# Designing a minibinder against a bacterial tautomerase

A proline sits on a loop of our target, offering a small nonpolar ring for a binder to lean on. Nearby are an acidic patch and the leucine and valine of the chain's tail. The target is a bacterial tautomerase cis-CaaD-like domain-containing protein.

Here is its sequence: MPLYQFTITKGSRSSQRKNEIAKAITKAHCDVTGAPARYVNVFFTEVAEDDIYIAGEPVSGTRMVGIVRRRTEEQNRKLLMALGEGWASATGEPLKDVVMAIVEIPGYQALEDGVLLGEAEDDDKLVGAH

And here is our starting minibinder, 65 residues long: SKSYSEMNKAEKIAYLRGLIQAISDKLAAARSRPDRDSKPGRKEQGMLIRKLLFLEAKLADVQAQ

This is the structural model for those sequences.
Amino acid sequence: MPLYQFTITKGSRSSQRKNEIAKAITKAHCDVTGAPARYVNVFFTEVAEDDIYIAGEPVSGTRMVGIVRRRTEEQNRKLLMALGEGWASATGEPLKDVVMAIVEIPGYQALEDGVLLGEAEDDDKLVGAH
Amino acid sequence: SKSYSEMNKAEKIAYLRGLIQAISDKLAAARSRPDRDSKPGRKEQGMLIRKLLFLEAKLADVQAQ
């Protein structure tokens, strides 16, 4: 955990740069949250040019939904900005051209390493950082 | 005391290894209890194992820097 799911238009800049995006998203998440890289999941779903609509019109684009464990508003603001900036750097596209959102879940709604997780704050307390 | 974020690479490695050892000792103690196979005993061991996996993943990241 986390789970970062990208929906990207086939043939787009994002579709050409999946490896770079995945690395930048992983780095952004780890830098902001202190989480180990091993637990960062990045998914890509390629779609046709007529599978994304804005204002009722088909567009080529990049959309991301991330599922994360609960953190503070301050941490989530930093996280989303870092994720967007990471995508922009990885693609060479302007930040304004991506839409990203995160959805917080309680730790027990995530199964990982064969157990239901605790809260992200508990992992921080284990290291004694925050 | 020095926070984790203020530590250099060598300090982080030593600190994480100390935490790993402490959790390993707690796991060994939990595994030696008469009630180790009860529902609470199995839950405690699962939580301790997850903590070790988490700390080992952090250590691996630091070592790769």
């Amino acid at each position: 955990m986390p789970l970062y799911q990208f929906t990207i238009t086939k043939g787009s800049r994002s579709s050409q740069r999946k490896n770079e995006i995945a690395k930048a998203i992983t780095k952004a998440h780890c830098d902001v949250t202190g989480a180990p890289a091993r637990y960062v999941n990045v998914f890509f779903t390629e779609v046709a040019e007529d599978d994304i609509y804005i204002a009722g019109e088909p567009v080529s684009g990049t959309r991301m939904v991330g599922i994360v464990r609960r953190r503070t508003e301050e941490q989530n603001r930093k996280l989303l900005m870092a994720l967007g900036e990471g995508w922009a750097s990885a693609t060479g596209e302007p930040l304004k051209d991506v839409v990203m959102a995160i959805v917080e879940i309680p730790g027990y709604q995530a199964l990982e390493d064969g157990v239901l997780l605790g809260e992200a704050e508990d992992d921080d307390k284990l290291v004694g950082a925050h | 005391s020095k926070s984790y974020s203020e530590m250099n690479k060598a300090e982080k490695i030593a600190y994480l290894r100390g935490l790993i050892q402490a959790i390993s000792d707690k796991l060994a103690a939990a595994r030696s209890r008469p009630d180790r196979d009860s529902k609470p005993g199995r839950k405690e061991q699962g939580m301790l194992i997850r903590k070790l996996l988490f700390l080992e993943a952090k250590l691996a990241d630091v070592q790769a820097q």

The binder meets the target mainly through its second helix, with help from Y4 in a loop and Y15 in the first helix. Each step mutates the best design so far, which we call the working design. Every structure here is predicted, and every change in binding is a computational estimate from those structures, with nothing measured.

1. We begin on the second helix with K51H+L53M+D61V. K51 rests against target L126, L53 against target D113, and D61 hydrogen-bonds to the backbone of target A37. The predicted interaction between the target and this variant suffers badly. No reliable pose emerges. Valine cannot make the aspartate's hydrogen bond, but any of the three mutations could be responsible.

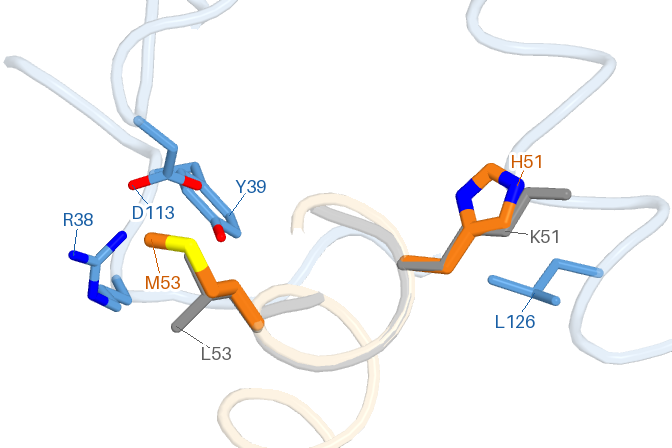
K51H and L53M are laid onto the earlier pose, old side chains gray and new ones orange, with target R38, Y39, D113 and L126 in blue. In every panel, a dashed line is a polar contact in that particular model; the text counts only contacts that most of the models share.

2. Now consider R50N+K51L+A57D. R50 forms salt bridges with target E112 and D113, K51 touches target L126, and A57 lies against target P36 and R38. All told, the variant is predicted to bind far more weakly. Its placement is uncertain, though removing a positive charge from the acidic patch is a plausible cost.

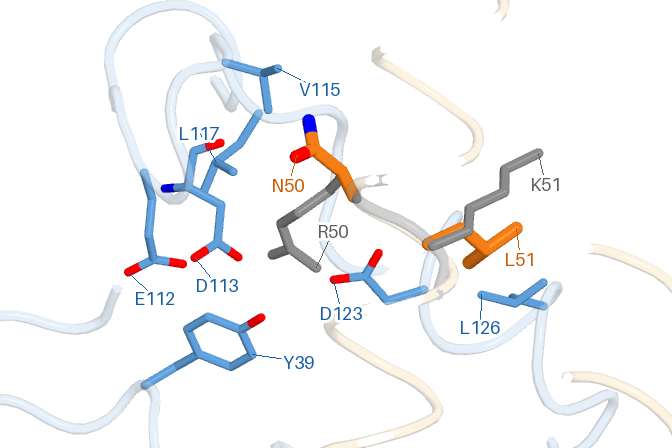
R50N and K51L are laid onto the earlier pose near target E112, D113, V115 and L126.

3. Y4N+D61I changes the loop tyrosine that touches target V127 and the aspartate that bonds to target A37. The binder bearing this pair is expected to engage the target far less tightly than the working design does. We have no trustworthy pose to inspect. As in step 1, position 61 gives up a hydrogen-bond acceptor, although losing the tyrosine ring may matter too.

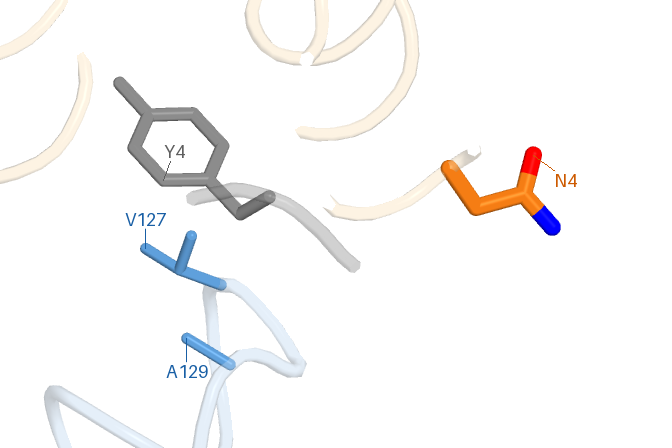
Y4N is superimposed on the earlier pose beside target V127 and A129.

4. L53D+K58D+D61E alters the contacts with target D113 and A37, and replaces K58, which bonds to the backbone of target G34 and lies across P36 and V127. Against the working design, this is predicted to leave a much poorer binder. The complex is poorly defined. Perhaps the added negative charge is unwelcome, especially at position 53, next to a target aspartate.

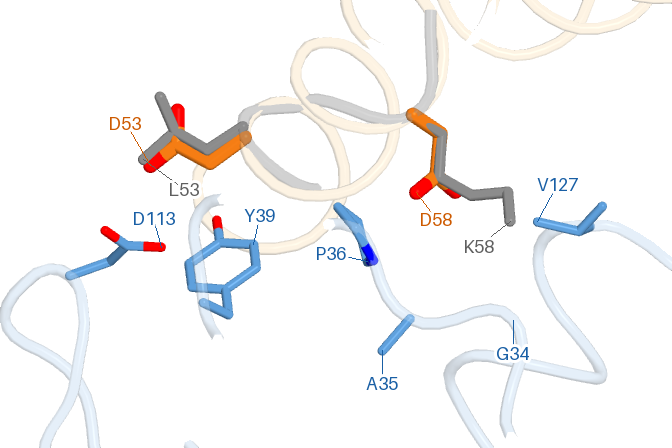
L53D and K58D are set on the earlier pose with target G34, P36, D113 and V127.

5. Y15M+K51I+K58Q involves both helices. Y15 touches target V127 and bonds to its backbone, while the lysines between them reach target G34, P36, L126 and V127. The modelled interaction with the target suffers severely. No dependable pose results, so the loss of the tyrosine hydroxyl and the loss of two long, charged side chains both remain suspects.

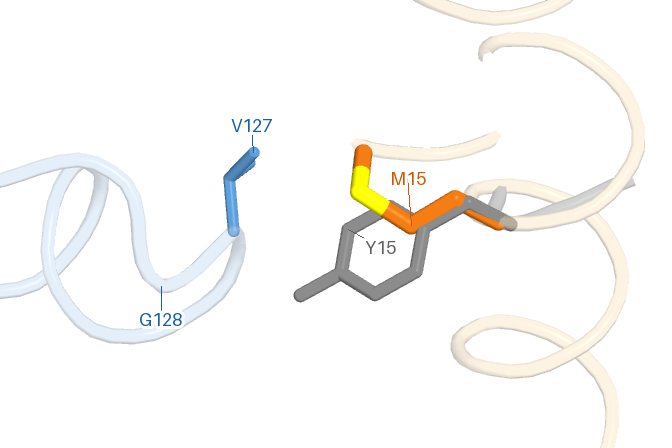
Y15M is placed on the earlier pose next to target V127 and G128.

6. Y15F+F54Y+A57V removes the hydroxyl at Y15, beside target V127, and adds one to F54, which sits among target P36, D123, L126 and V127. It also enlarges A57, against target P36 and R38. All told, computed binding is far weaker. The new contacts are too uncertain to read. A branched valine might crowd the proline, but this step cannot isolate that effect.

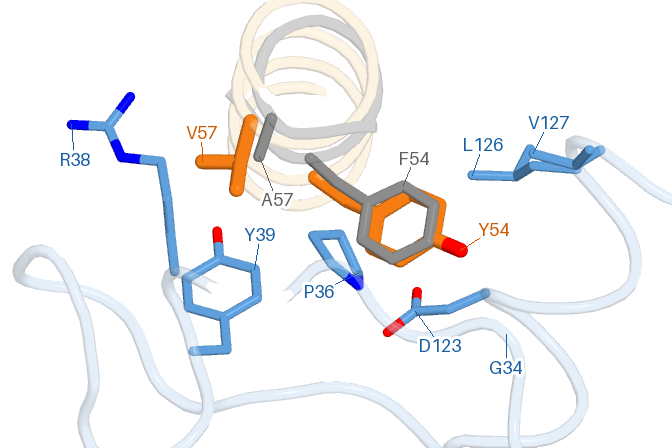
F54Y and A57V appear with target P36, R38, D123, L126 and V127.

7. F54L on its own replaces that ring among target P36, D123, L126 and V127. The binder bearing it is predicted to engage the target more tightly than the working design does, so we carry it forward. Leucine trades target L126 for Y39 and keeps the other neighbors, while binder Y4 and Y15 let go of target V127. A differently shaped nonpolar side chain may let the helix settle better toward target Y39.

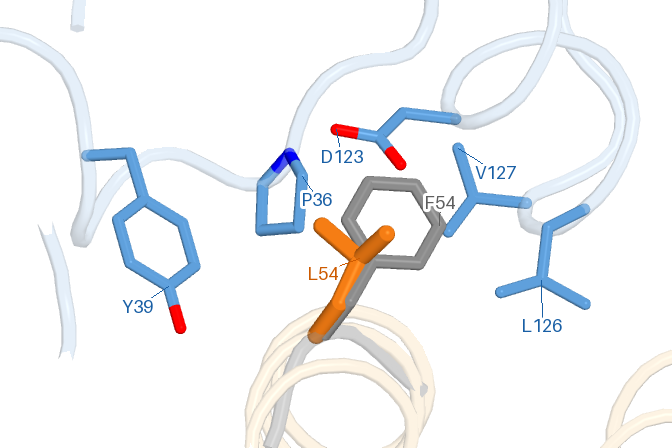
F54L is shown among target P36, Y39, D123, L126 and V127.

8. L53Q+L55Y changes the leucines on either side, which touch target D113 and L126 respectively. Against the working design, the pair is predicted to leave a poorer binder. The pose changes: Y55 bonds to the backbone of target D113 and G114, and Q53 merely grazes the target's tail. The two positions have roughly exchanged partners, apparently for a less favorable fit.

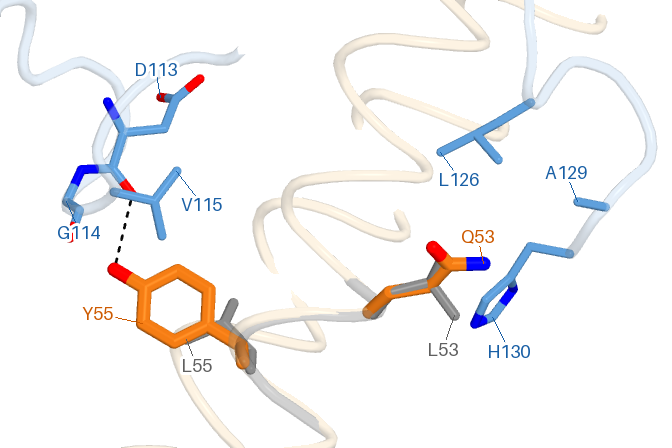
L55Y and L53Q appear with the old binder laid onto the new pose, near target D113, G114, V115 and L126.

9. L54Y puts an aromatic ring where leucine meets target P36, Y39, D123 and V127. The predicted interaction is essentially unaffected, and we keep leucine. Tyrosine contacts target P36, D123 and L126, while binder R50 gains a hydrogen bond to target Y39. A ring evidently fits here, so smaller size alone is unlikely to explain step 7.

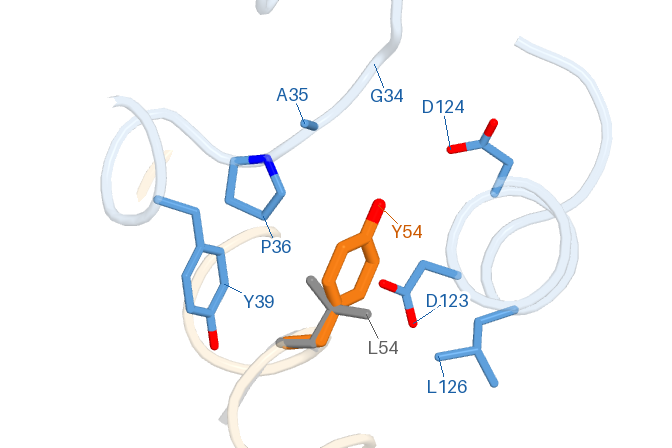
L54Y is shown with target P36, Y39, D123 and L126.

10. L55N puts a small amide in place of the leucine lying against target L126. All told, this variant is expected to bind more weakly. Asparagine bonds to the backbone of target L126 and G128, but binder R50 loses its close fit against target Y39 and D113. New hydrogen bonds must pay for displacing water, and here they may not make up for the lost packing.

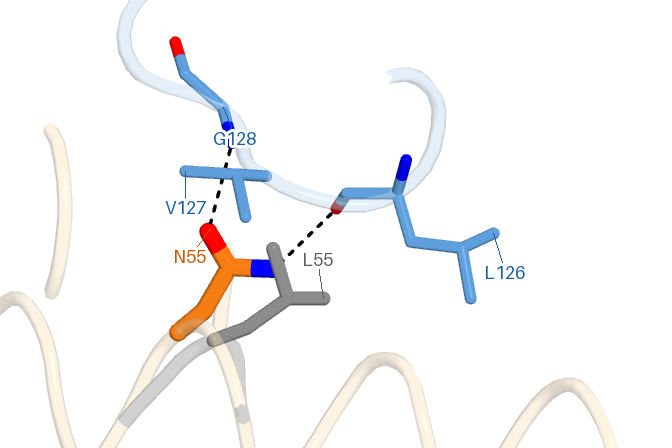
L55N is shown beside target L126, V127 and G128.

11. R50N+K58L replaces the arginine now bridging target E112, D113 and D123, and the lysine reaching target G34 and V127. The binder bearing both is modelled as engaging the target far less tightly than the working design does. It finds no convincing pose. Lost salt bridges are a likely cause, as in step 2, though R50N again has company.

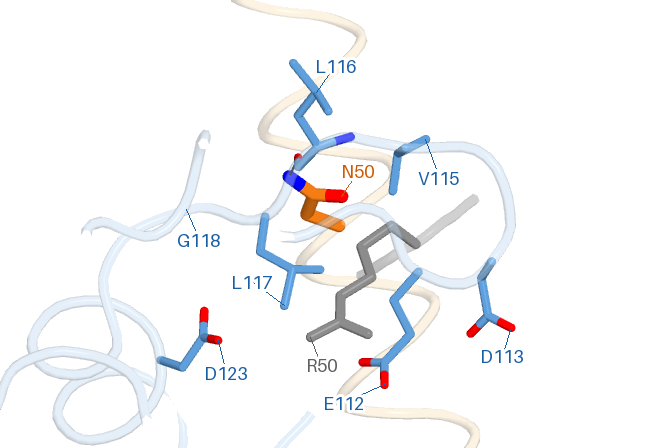
R50N appears with target E112, D113, V115, L117 and D123.

12. Y4L+L55M changes two contacts with the target's tail, Y4 at target G128 and L55 at target L126. Against the working design, the prediction is a poorer binder. L4 touches target V127 and G128, but M55 makes no lasting contact. The more flexible methionine may fail to hold the tail as leucine does, though the loop mutation could also contribute.

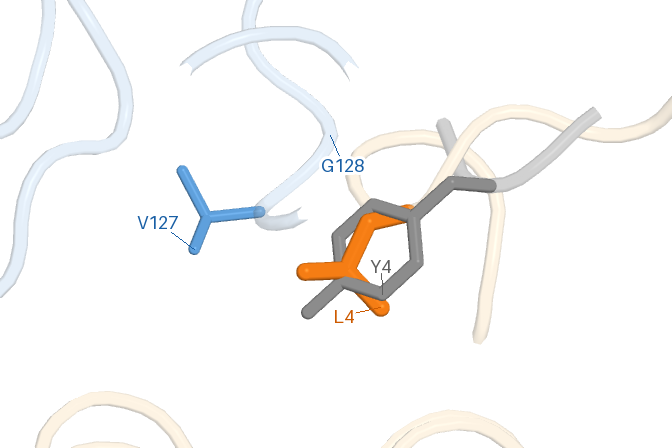
Y4L is shown next to target V127 and G128.

13. L19A+A22D takes us to the first helix, where L19 only brushes target L126 and A22 has no consistent partner. The predicted interaction with the target benefits, and both mutations join the working design. Neither new residue holds a steady contact, yet binder Y15 now bonds to the backbone of target L126 and binder D61 touches target P36. The effect may be indirect, since contacts at the mutated positions do not explain it.

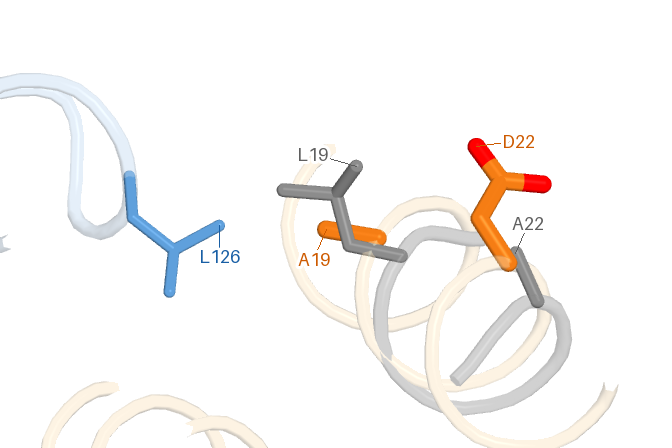
L19A and A22D appear with target L126.

14. Y15K replaces the tyrosine making that hydrogen bond to target L126. All told, the variant is computed to bind more weakly. Lysine touches target V127 without making the bond, and binder L54 and K58 both lose touch with that valine. The tyrosine may help position the tail against the second helix.

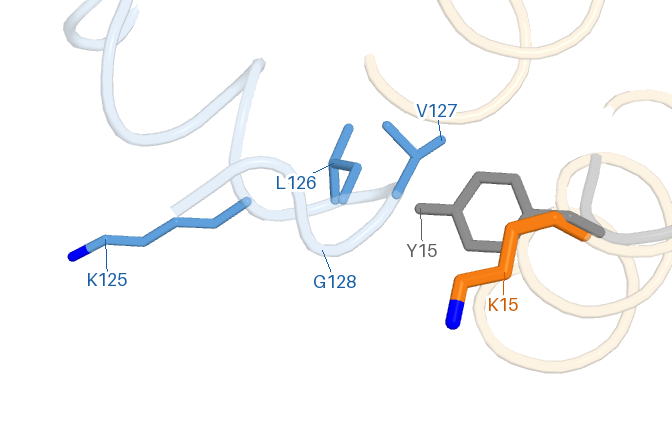
Y15K is shown along target K125, L126, V127 and G128.

15. We return to L54Y, now with the altered first helix, where leucine still meets target P36, Y39, D123 and V127. The binder bearing it is predicted to engage the target about as tightly as the working design does, so leucine stays. Tyrosine keeps the same partners, which suggests that either side chain covers this patch adequately.

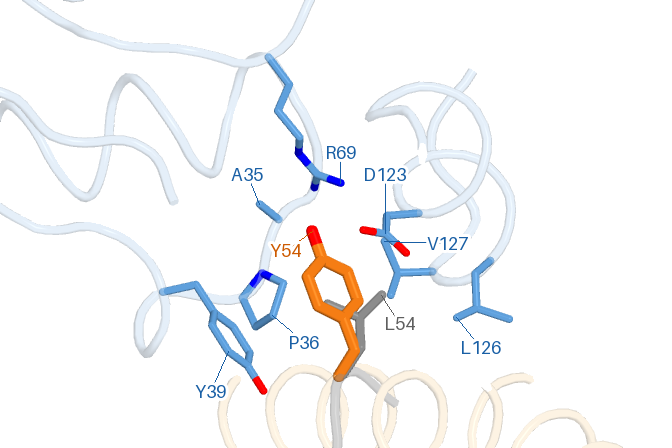
L54Y is shown among target P36, Y39, D123 and V127.

16. L54Y+L55N+K58L combines three mutations we have seen. L54 sits in that same patch, L55 touches target L126, and K58 reaches target G34 and V127. Against the working design, the trio is predicted to make a better binder, and we keep it. Y54 contacts target P36, Y39, D123 and L126, with a backbone hydrogen bond involving Y39. N55 bonds to the backbone of target L126 and G128 and touches V127, while L58 covers target P36 and V127. Singly, L54Y is neutral and L55N, on an earlier design, unfavorable. The new neighbors may shelter the asparagine's bonds, but no one mutation can take the credit.

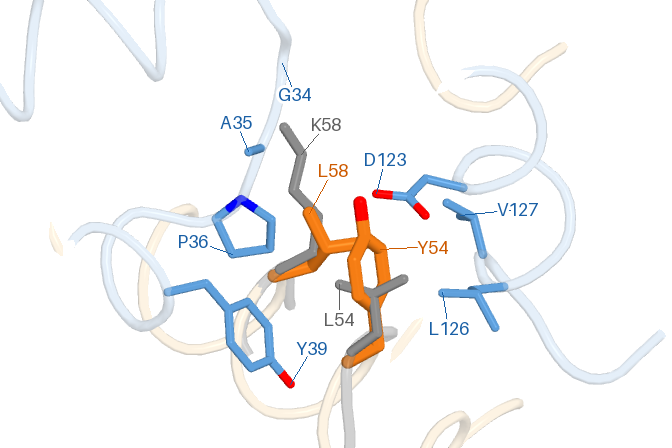
L54Y and K58L appear with target G34, P36, Y39, D123, L126 and V127.

The best design overall carries L19A+A22D+F54Y+L55N+K58L. Its interface is modelled with confidence, and it is predicted to bind far better than the starting design.

Here is its sequence: SKSYSEMNKAEKIAYLRGAIQDISDKLAAARSRPDRDSKPGRKEQGMLIRKLLYNEALLADVQAQ

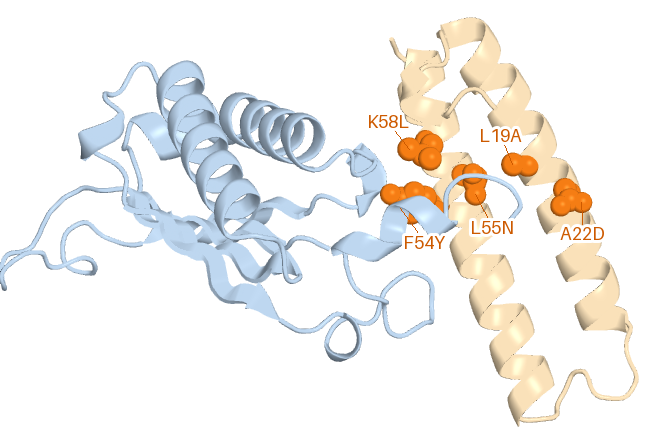
The whole final complex shows the target in pale blue and the binder in pale orange, with side chains that differ from the start as orange spheres.

So what does this target want? The predictions favor a helix that spans the proline loop, the acidic patch and the tail. At binder position 54 they favor leucine or tyrosine against target P36, Y39 and D123. At 55 they favor leucine against target L126, or asparagine bonding to the tail's backbone when Y54 and L58 accompany it. On the first helix they prefer tyrosine to lysine at 15, and favor A19 with D22, both of which lie against target A129 in the final complex.

The favored design also keeps a positive R50 for target E112 and D113, a small A57 against target P36 and R38, and D61 to bond with the backbone of target A37. Binder K51 stays on the tail and L53 beside target D113. These five positions change only in combinations, so their individual importance is an inference. The predictions argue against removing the charge facing the acidic patch, adding acid beside it, or trading packing for hydrogen bonds without support from the neighboring side chains.